Amino acid substitutions in an antibody Fv designed against a Methanoculleus protein

The target was a DUF2769 domain-containing protein from Methanoculleus, possibly a single domain of it: MEKFEEIMRNMQRISPEEREKILEEEGRKCICGECPVYNACAKNAHEGFFCAWGKSFVCITSEEEEKCICPDCPVMADWGMKHIYHCTRGEERAQWFDQQIRK

The starting Fv, with residues numbered sequentially along each chain, was: VH: EVQLVESGGGVVQPGGSLRLSCAASGFTIRSYPMHWVRQAPGKGLEWVSVIYRYANITYYADSVKGRFSISRDDSKNSLYLQMNSLRTEDTALYYCAKVPEGEPEHPWANGGAMDVWGQGTTVTVSS VL: QSVLTQPPSASGTPGQRVTISCSGSSSLIEYGYVNWYQQLPGTAPKLLIYSNDDRPSGVPDRFSGSKSGTSASLAISGLQSEDEADYYCAAEDDSRQIVFGGGTKLTVL

Predicted structure:
Amino acid sequence: MEKFEEIMRNMQRISPEEREKILEEEGRKCICGECPVYNACAKNAHEGFFCAWGKSFVCITSEEEEKCICPDCPVMADWGMKHIYHCTRGEERAQWFDQQIRK
Amino acid sequence: EVQLVESGGGVVQPGGSLRLSCAASGFTIRSYPMHWVRQAPGKGLEWVSVIYRYANITYYADSVKGRFSISRDDSKNSLYLQMNSLRTEDTALYYCAKVPEGEPEHPWANGGAMDVWGQGTTVTVSS
Amino acid sequence: QSVLTQPPSASGTPGQRVTISCSGSSSLIEYGYVNWYQQLPGTAPKLLIYSNDDRPSGVPDRFSGSKSGTSASLAISGLQSEDEADYYCAAEDDSRQIVFGGGTKLTVL
Repeated sequence: MEKFEEIMRNMQRISPEEREKILEEEGRKCICGECPVYNACAKNAHEGFFCAWGKSFVCITSEEEEKCICPDCPVMADWGMKHIYHCTRGEERAQWFDQQIRK
Repeated sequence: EVQLVESGGGVVQPGGSLRLSCAASGFTIRSYPMHWVRQAPGKGLEWVSVIYRYANITYYADSVKGRFSISRDDSKNSLYLQMNSLRTEDTALYYCAKVPEGEPEHPWANGGAMDVWGQGTTVTVSS
Repeated sequence: QSVLTQPPSASGTPGQRVTISCSGSSSLIEYGYVNWYQQLPGTAPKLLIYSNDDRPSGVPDRFSGSKSGTSASLAISGLQSEDEADYYCAAEDDSRQIVFGGGTKLTVL
């Protein structure tokens, strides 16, 4: 079982309160706001933590993609995430699910 | 316990080069955005440059773009500012500064606040 | 060219309340996070207020920050002689550059 799958399974088994504390701790490590594609629109909308909370609503589109820094993010390492471009392509769980369906 | 110590300042001619160092203790320098800020004698604070966490994304003030380069060495837990093509207007006290960990409600948008500063190192550019 | 504008000086007497203003663009102030620094003579700047109105540990609650529209304010209540210092506002612009205000010299009379 891959690390990300095991973590997601365990997150479903703990209380909503404990889950929120874990996400708050991981959110403090988030580097989305430092990424070159992160813009004033995303900042003003308080967008971020895209790997866990999902892609940008309207502020960051696939046409604005540049070299992704997600591989350098400690949140990806902590969770064993494999996908990138979370801001335009969706959170890790959604990309993982989409990949499985296409197989 | 958290401390920053700048060094490498000195007197240099216009057009010369100088490399500033900032030694960090009590924290891992790679885990926090780091800034250089300068202050000319009798003047206000002027931001110089930032290097962000992990991915080494950098930004510079327009007055130093193309002449200055910020970097860090994780093995020495140190920040650097390479200054080339120095001008008399670069004469200042140079500080390094650390950005704090993000707050729960603003984990990625702390606005570039600088919670720990060194005491500065003086750069004088004169002929 | 992004600019934060502060009055060059302010004054008050011990025990009074003084405010220092900081004005700028919408992106710097209204939609941004304003930080405030105190610089005592001959020392490095010290963070007083971050994220508009938050105080770091160890900063007395007589220092407070606020903002409205394109203007931010630092308020110092119960003014003390050791508050005599230079005060700077700062914010990040849309190009990821930090902009400092010109500074306000506070004199305690």

All structures and changes in binding described here were computed predictions, not measurements.

Affinity for the target after substitution of heavy-chain Pro107 to His was predicted to be about the same. The proline, in CDR-H3, had rested against Gly27 and Arg28 in a target helix. Histidine kept these contacts, reached target Cys30 and formed a hydrogen bond to the backbone of Gly27. The added contacts may only have offset the loss of proline's rigidity. The starting design remained the running best.

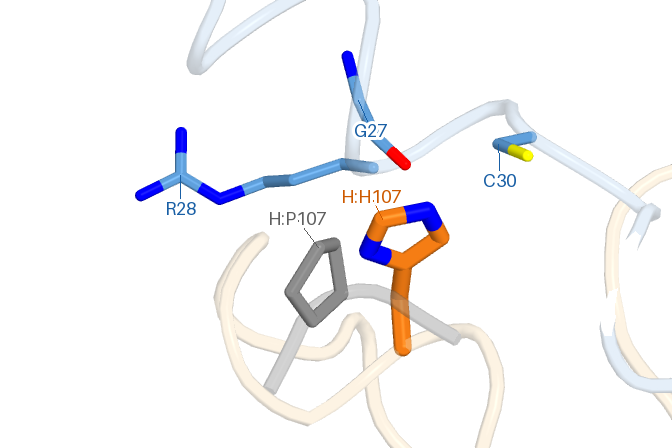
Heavy-chain Pro107 to His beside target Gly27, Arg28 and Cys30, with the old side chain in gray, the new one in orange and target residues in blue. Throughout, dashed lines are the polar contacts of just the one model drawn; only those that persist from model to model count as bonds in the text.

When the binder underwent heavy-chain Ile57 to Val and heavy-chain Trp108 to Val, its complex with the target was predicted to form less readily. Ile57, in CDR-H2, had touched target Pro36 and Ile69. Trp108, in CDR-H3, had lain against target Cys30, Glu47, Gly48, Phe49 and Trp53 and hydrogen-bonded to the Glu47 backbone. The mutant could not be placed reliably on the target. Valine is far too small to cover the surface of an indole ring, which suggests a cause, although the two substitutions were not separated. Neither was kept.

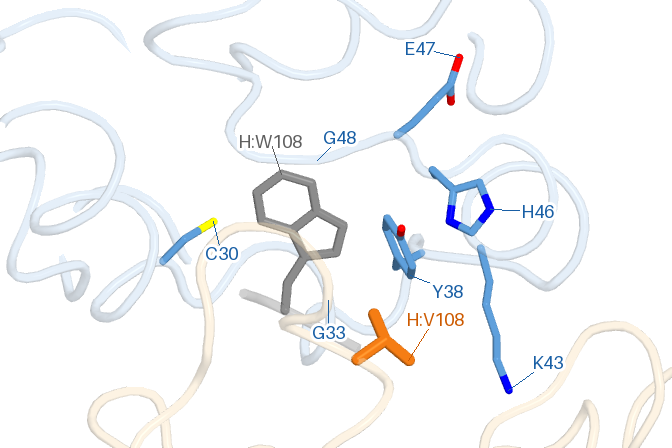
Heavy-chain Trp108 to Val, shown with target residues including Cys30, Tyr38, Glu47 and Gly48.

Modeling suggested that, upon substitution of heavy-chain Pro107 to Ile, the binder lost much of its affinity for the target. No dependable binding arrangement emerged to replace the proline's fit against target Gly27 and Arg28. Since histidine had been tolerated, proline itself was not essential. Isoleucine branches close to the backbone and may have crowded the helix or distorted the loop. The proline stayed.

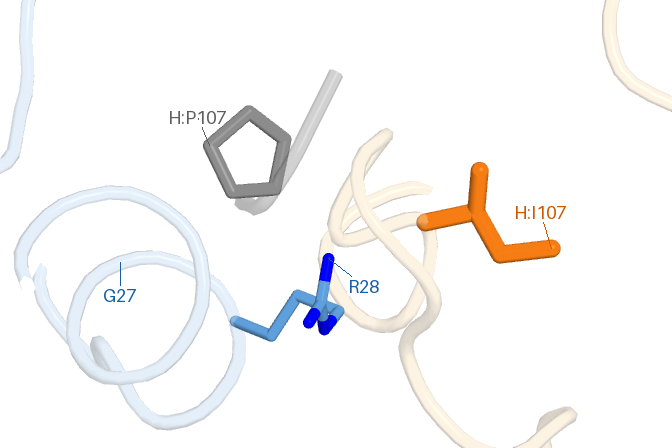
Heavy-chain Pro107 to Ile, laid onto the earlier design's pose beside target Gly27 and Arg28.

Predicted affinity after heavy-chain Pro33 to Leu together with heavy-chain Arg53 to Glu was greatly reduced. Pro33, in CDR-H1, had only grazed target Glu34. Arg53, in CDR-H2, had formed a salt bridge with that glutamate, packed against target Ile31 and hydrogen-bonded to the backbone of target Cys30. The mutant's position on the target was uncertain. Reversing the charge would turn attraction to Glu34 into repulsion, a plausible explanation, though the leucine may also have contributed. Both substitutions were discarded.

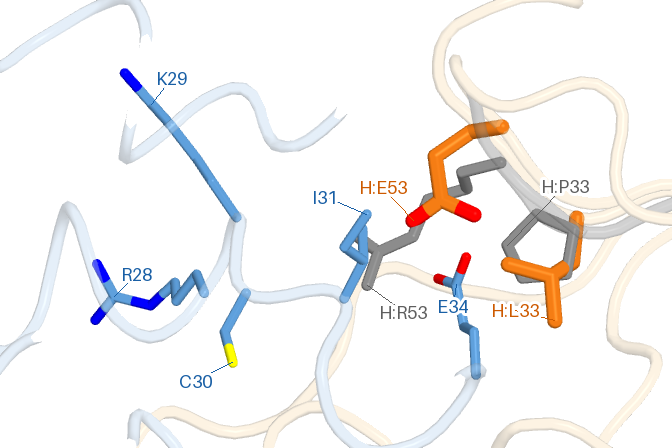
Heavy-chain Arg53 to Glu and Pro33 to Leu, shown with target Arg28, Lys29, Cys30, Ile31 and Glu34.

With heavy-chain Tyr54 to Phe and light-chain Arg96 to Trp, the complex was expected to form far less readily. Tyr54 had leaned on target Asp72 and Pro74, while Arg96, in CDR-L3, had hydrogen-bonded to the backbone of target Gly33, Cys35 and Tyr38. The model found no convincing pose for the mutant. Phenylalanine removes only a hydroxyl, whereas tryptophan cannot reproduce the way arginine's guanidinium group bridges several backbone carbonyls. The light-chain substitution was therefore the likelier cause, and the pair was rejected.

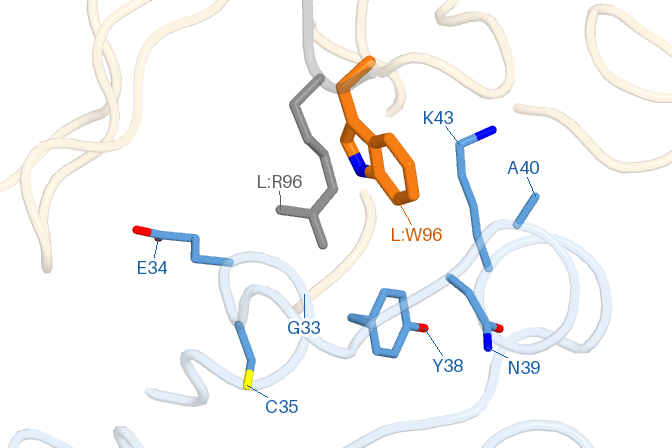
Light-chain Arg96 to Trp, shown with target residues including Gly33, Glu34, Cys35 and Tyr38.

The model indicated that, upon substitution of light-chain Glu92 to Arg, the binder suffered a large loss of affinity. This CDR-L3 glutamate had made only marginal contact with target Lys43, yet the mutant had no reliable pose. Direct contacts did not account for so large an effect. A positive charge near the lysine may have been repulsive, or the glutamate may have supported its own loop. Glu92 was retained.

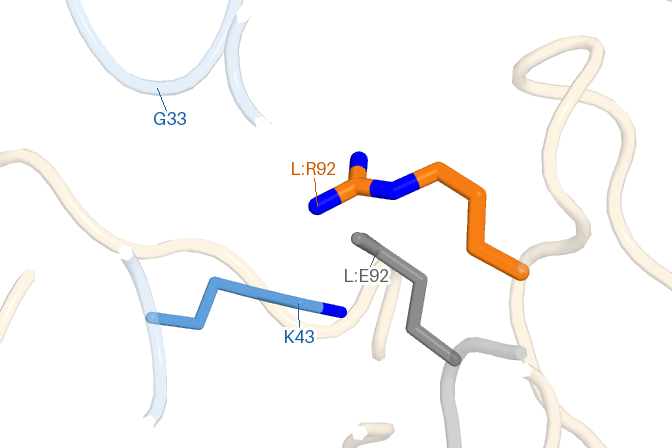
Light-chain Glu92 to Arg near target Gly33 and Lys43.

Affinity after substitution of light-chain Tyr33 to Asn was predicted to improve. The tyrosine, in CDR-L1, had packed against target Lys43 and hydrogen-bonded to target His46. The smaller asparagine only brushed Lys43, but the backbone of heavy-chain Asn110 gained a hydrogen bond to that lysine. Removing the ring may have let the lysine settle against CDR-H3, so a residue with contacts of its own was not necessarily the best occupant of its site. This mutant became the running best.

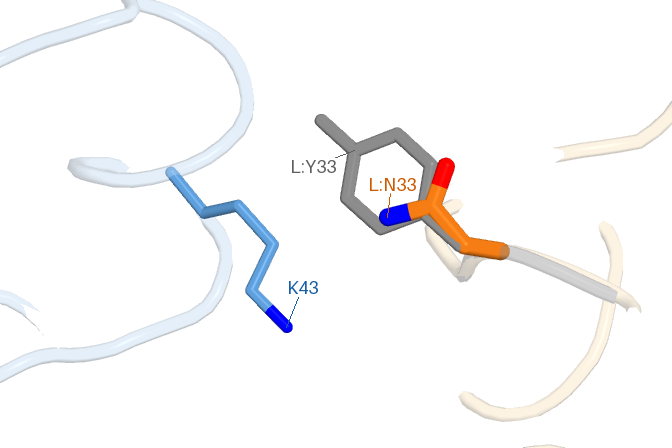
Light-chain Tyr33 to Asn beside target Lys43, with the old binder laid onto the new pose.

Once the running best underwent heavy-chain Glu105 to Tyr and light-chain Tyr31 to Asp, the complex was predicted to form more readily. Glu105, in CDR-H3, had scarcely reached target Trp53. Tyrosine packed against target Leu23, Glu24, Gly27, Phe49 and Trp53 and hydrogen-bonded to the Glu24 backbone, while its own backbone bonded with that of Gly27. An aromatic ring suits this largely nonpolar patch better than a carboxylate does. Nearby, heavy-chain Pro104 came to rest on target Glu24 and Arg28, and heavy-chain His106 bonded to the backbone of target His46.

Some contacts were given up. Light-chain Tyr31 had bonded through its backbone to target Asn44, whereas the aspartate made no lasting contact. Heavy-chain Trp108 also left target Glu47, and heavy-chain Tyr54 left target Ile31. The new tyrosine probably drove the gain, but it was never tested alone, and both substitutions were carried forward.

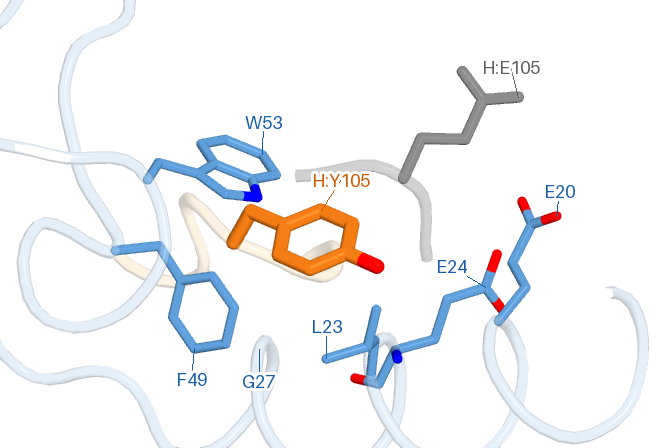
Heavy-chain Glu105 to Tyr among target Glu20, Leu23, Glu24, Gly27, Phe49 and Trp53, with the old binder laid onto the new pose.

Modeling suggested that, upon heavy-chain Tyr52 to Asp and light-chain Arg96 to His, affinity fell sharply relative to the running best. Tyr52, in CDR-H2, had packed against target Glu34, and Arg96 by this stage bonded to the backbone of target Glu34, Cys35 and Tyr38. The mutant could not be docked with confidence. Aspartate would bring a like charge toward Glu34, and histidine lacks arginine's reach and is usually uncharged. Either could have been responsible, and neither was adopted.

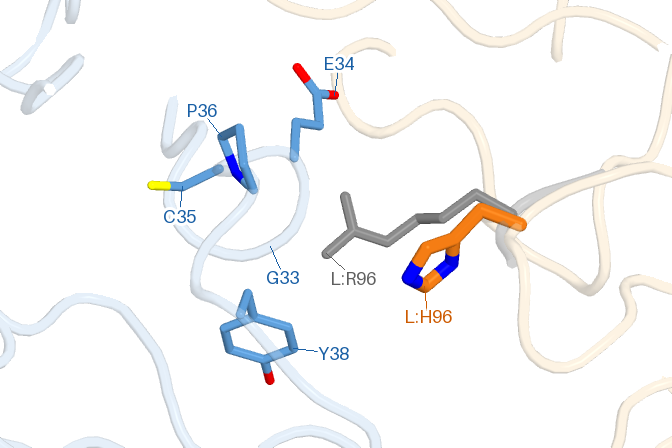
Light-chain Arg96 to His, laid onto the earlier design's pose near target Gly33, Glu34, Cys35, Pro36 and Tyr38.

Computed affinity after substitution of heavy-chain Glu103 to Thr was much lower. The glutamate had only lightly touched target Gly27 and Arg28, and threonine made no persistent contact. Further along CDR-H3, Pro107 lost its packing on target Arg28 and Cys30, and Trp108 lost target Cys32, although light-chain Arg96 gained a bond to the backbone of target Gly33. Glu103 may have shaped the loop or supplied a favorable charge near Arg28. The running best was unchanged.

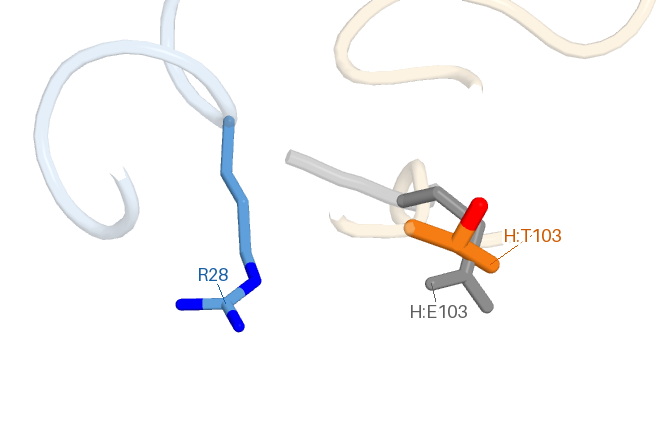
Heavy-chain Glu103 to Thr near target Arg28.

When heavy-chain Ile29 to Phe was combined with heavy-chain Ala55 to His, the complex was expected to form more readily. Position 29, in CDR-H1, had no steady contact with the target in either form. Ala55, in CDR-H2, had touched target Ile69 and Asp72. Histidine kept both, extended to target Ile31 and Glu34 and hydrogen-bonded to Glu34. Its neighbors adjusted: heavy-chain Tyr54 regained Ile31, while heavy-chain Arg53 exchanged packing on Ile31 and Glu34 for target Lys29 and lost a hydrogen bond from its backbone to Glu34. A polar ring appeared to suit this mixed acidic and nonpolar site, though an indirect effect of Phe29 could not be excluded. The double mutant became the running best.

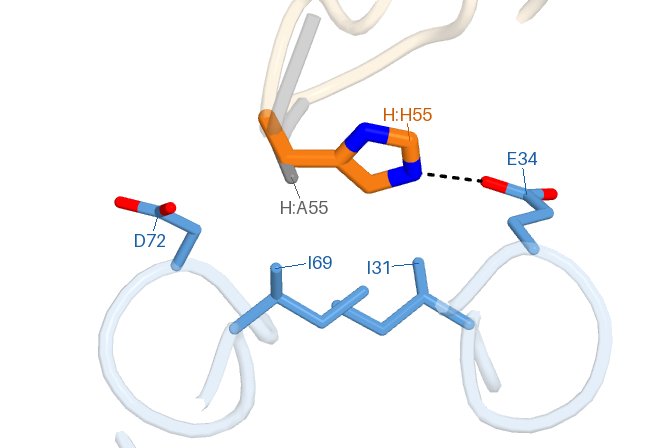
Heavy-chain Ala55 to His among target Ile31, Glu34, Ile69 and Asp72.

According to the model, upon heavy-chain Trp108 to Leu and light-chain Asp31 to Glu, the binder lost affinity. In the running best, the tryptophan lay across target Cys30, Ile31, Cys32, Gly33, Tyr38 and Gly48. Leucine packed only against target Glu34. Light-chain position 31 stayed at the fringe, near target Lys43 and Asn44, with glutamate also brushing target Ala40. The backbone of heavy-chain Gly102 gained a bond to target Arg28, apparently too little to compensate. As with valine, the result suggested a need for a broad ring at position 108, and the mutant was set aside.

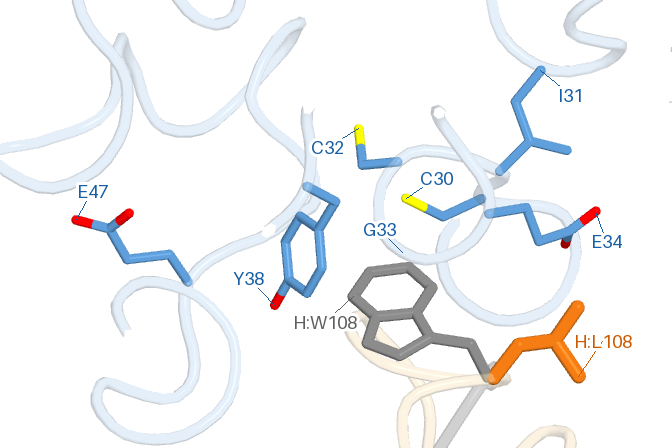
Heavy-chain Trp108 to Leu, shown with target Cys30, Ile31, Cys32, Gly33, Glu34, Tyr38 and Glu47.

Affinity after heavy-chain Pro104 to Asn and light-chain Arg96 to Met was predicted to drop steeply. Pro104 had packed against target Glu24 and Arg28, and Arg96 had held the backbone of target Glu34, Cys35 and Tyr38. No trustworthy pose was obtained. Methionine is long and flexible like arginine, but its side chain cannot donate hydrogen bonds, and losing the proline may also have loosened CDR-H3. Neither substitution was kept.

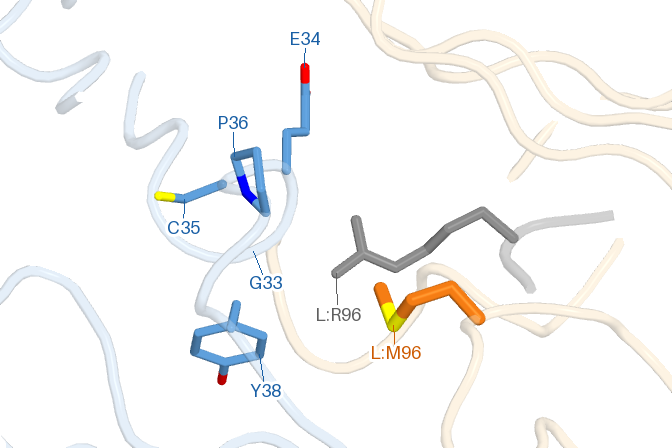
Light-chain Arg96 to Met, shown with target Gly33, Glu34, Cys35, Pro36 and Tyr38.

When the binder underwent heavy-chain Tyr52 to Lys, the complex was predicted to form about as readily as before. Tyrosine had packed against target Glu34, whereas lysine made only glancing contact and formed no salt bridge. The ring was thus dispensable, perhaps because a favorable charge offset the lost packing, or because heavy-chain Arg53 and His55 already engaged the glutamate. The running best kept its tyrosine.

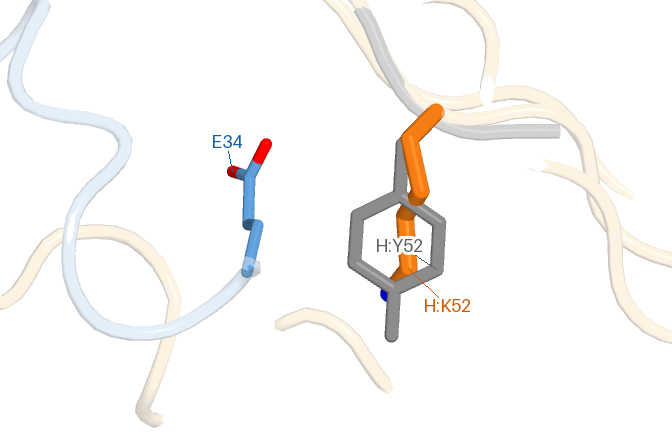
Heavy-chain Tyr52 to Lys beside target Glu34.

Modeling suggested that, upon heavy-chain Pro107 to Tyr and light-chain Arg96 to Gly, the binder lost a great deal of affinity. Proline had contacted target Arg28 and Cys30, while tyrosine lay against Gly27 and Arg28. Glycine, having no side chain, lost all of the arginine's backbone hydrogen bonds. In addition, heavy-chain Tyr105 lost its packing on target Leu23 and its bond to the Glu24 backbone, and heavy-chain Arg53 left target Lys29. The missing arginine and a displaced CDR-H3 could both have contributed, and the mutant was rejected.

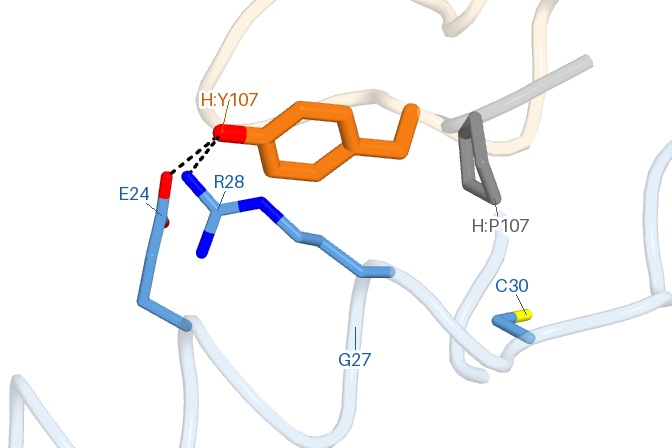
Heavy-chain Pro107 to Tyr, shown with target Glu24, Gly27, Arg28 and Cys30.

The best design overall carried heavy-chain Ile29 to Phe, Ala55 to His and Glu105 to Tyr, with light-chain Tyr31 to Asp and Tyr33 to Asn. Its interface was modeled with confidence, and it was predicted to bind far better than the starting design.

Its sequence was: VH: EVQLVESGGGVVQPGGSLRLSCAASGFTFRSYPMHWVRQAPGKGLEWVSVIYRYHNITYYADSVKGRFSISRDDSKNSLYLQMNSLRTEDTALYYCAKVPEGEPYHPWANGGAMDVWGQGTTVTVSS VL: QSVLTQPPSASGTPGQRVTISCSGSSSLIEDGNVNWYQQLPGTAPKLLIYSNDDRPSGVPDRFSGSKSGTSASLAISGLQSEDEADYYCAAEDDSRQIVFGGGTKLTVL

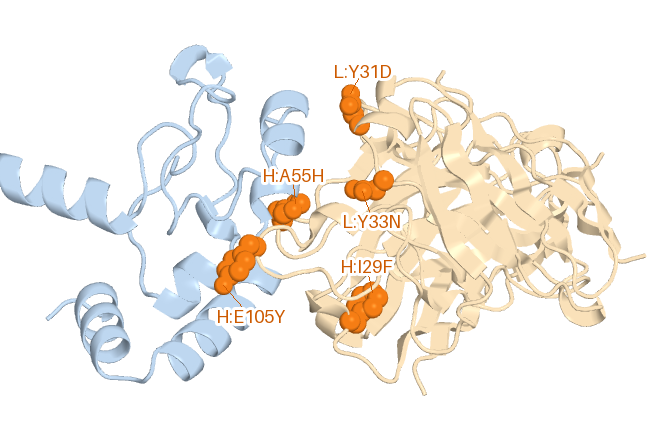
The final complex, with the target in pale blue, the binder in pale orange and the side chains that differ from the start as orange spheres.

The predictions favored an interface carried by CDR-H3, CDR-H2 and light-chain Arg96. In CDR-H3, they favored large aromatic side chains: Tyr105 on the patch around target Leu23, Phe49 and Trp53, and Trp108 across target Cys30 to Gly33. In CDR-H2, they favored hydrogen-bond donors facing target Glu34, with Arg53 supplying a salt bridge and His55 also packing against target Ile31 and Ile69. The backbone of target Glu34, Cys35 and Tyr38 was best served by arginine at light-chain position 96. Every mutant lacking it fared far worse, although each carried a second substitution. Near target Lys43, asparagine was preferred to tyrosine at light-chain position 33.

The predictions disfavored smaller aliphatic residues at heavy-chain position 108 and acidic residues facing target Glu34, both judged from double mutants. Heavy-chain position 107 accepted proline or histidine but not isoleucine, and position 52 accepted tyrosine or lysine. They also favored keeping heavy-chain Glu103 and light-chain Glu92, which hardly touched the target but whose replacement by threonine and arginine, respectively, carried a large predicted cost.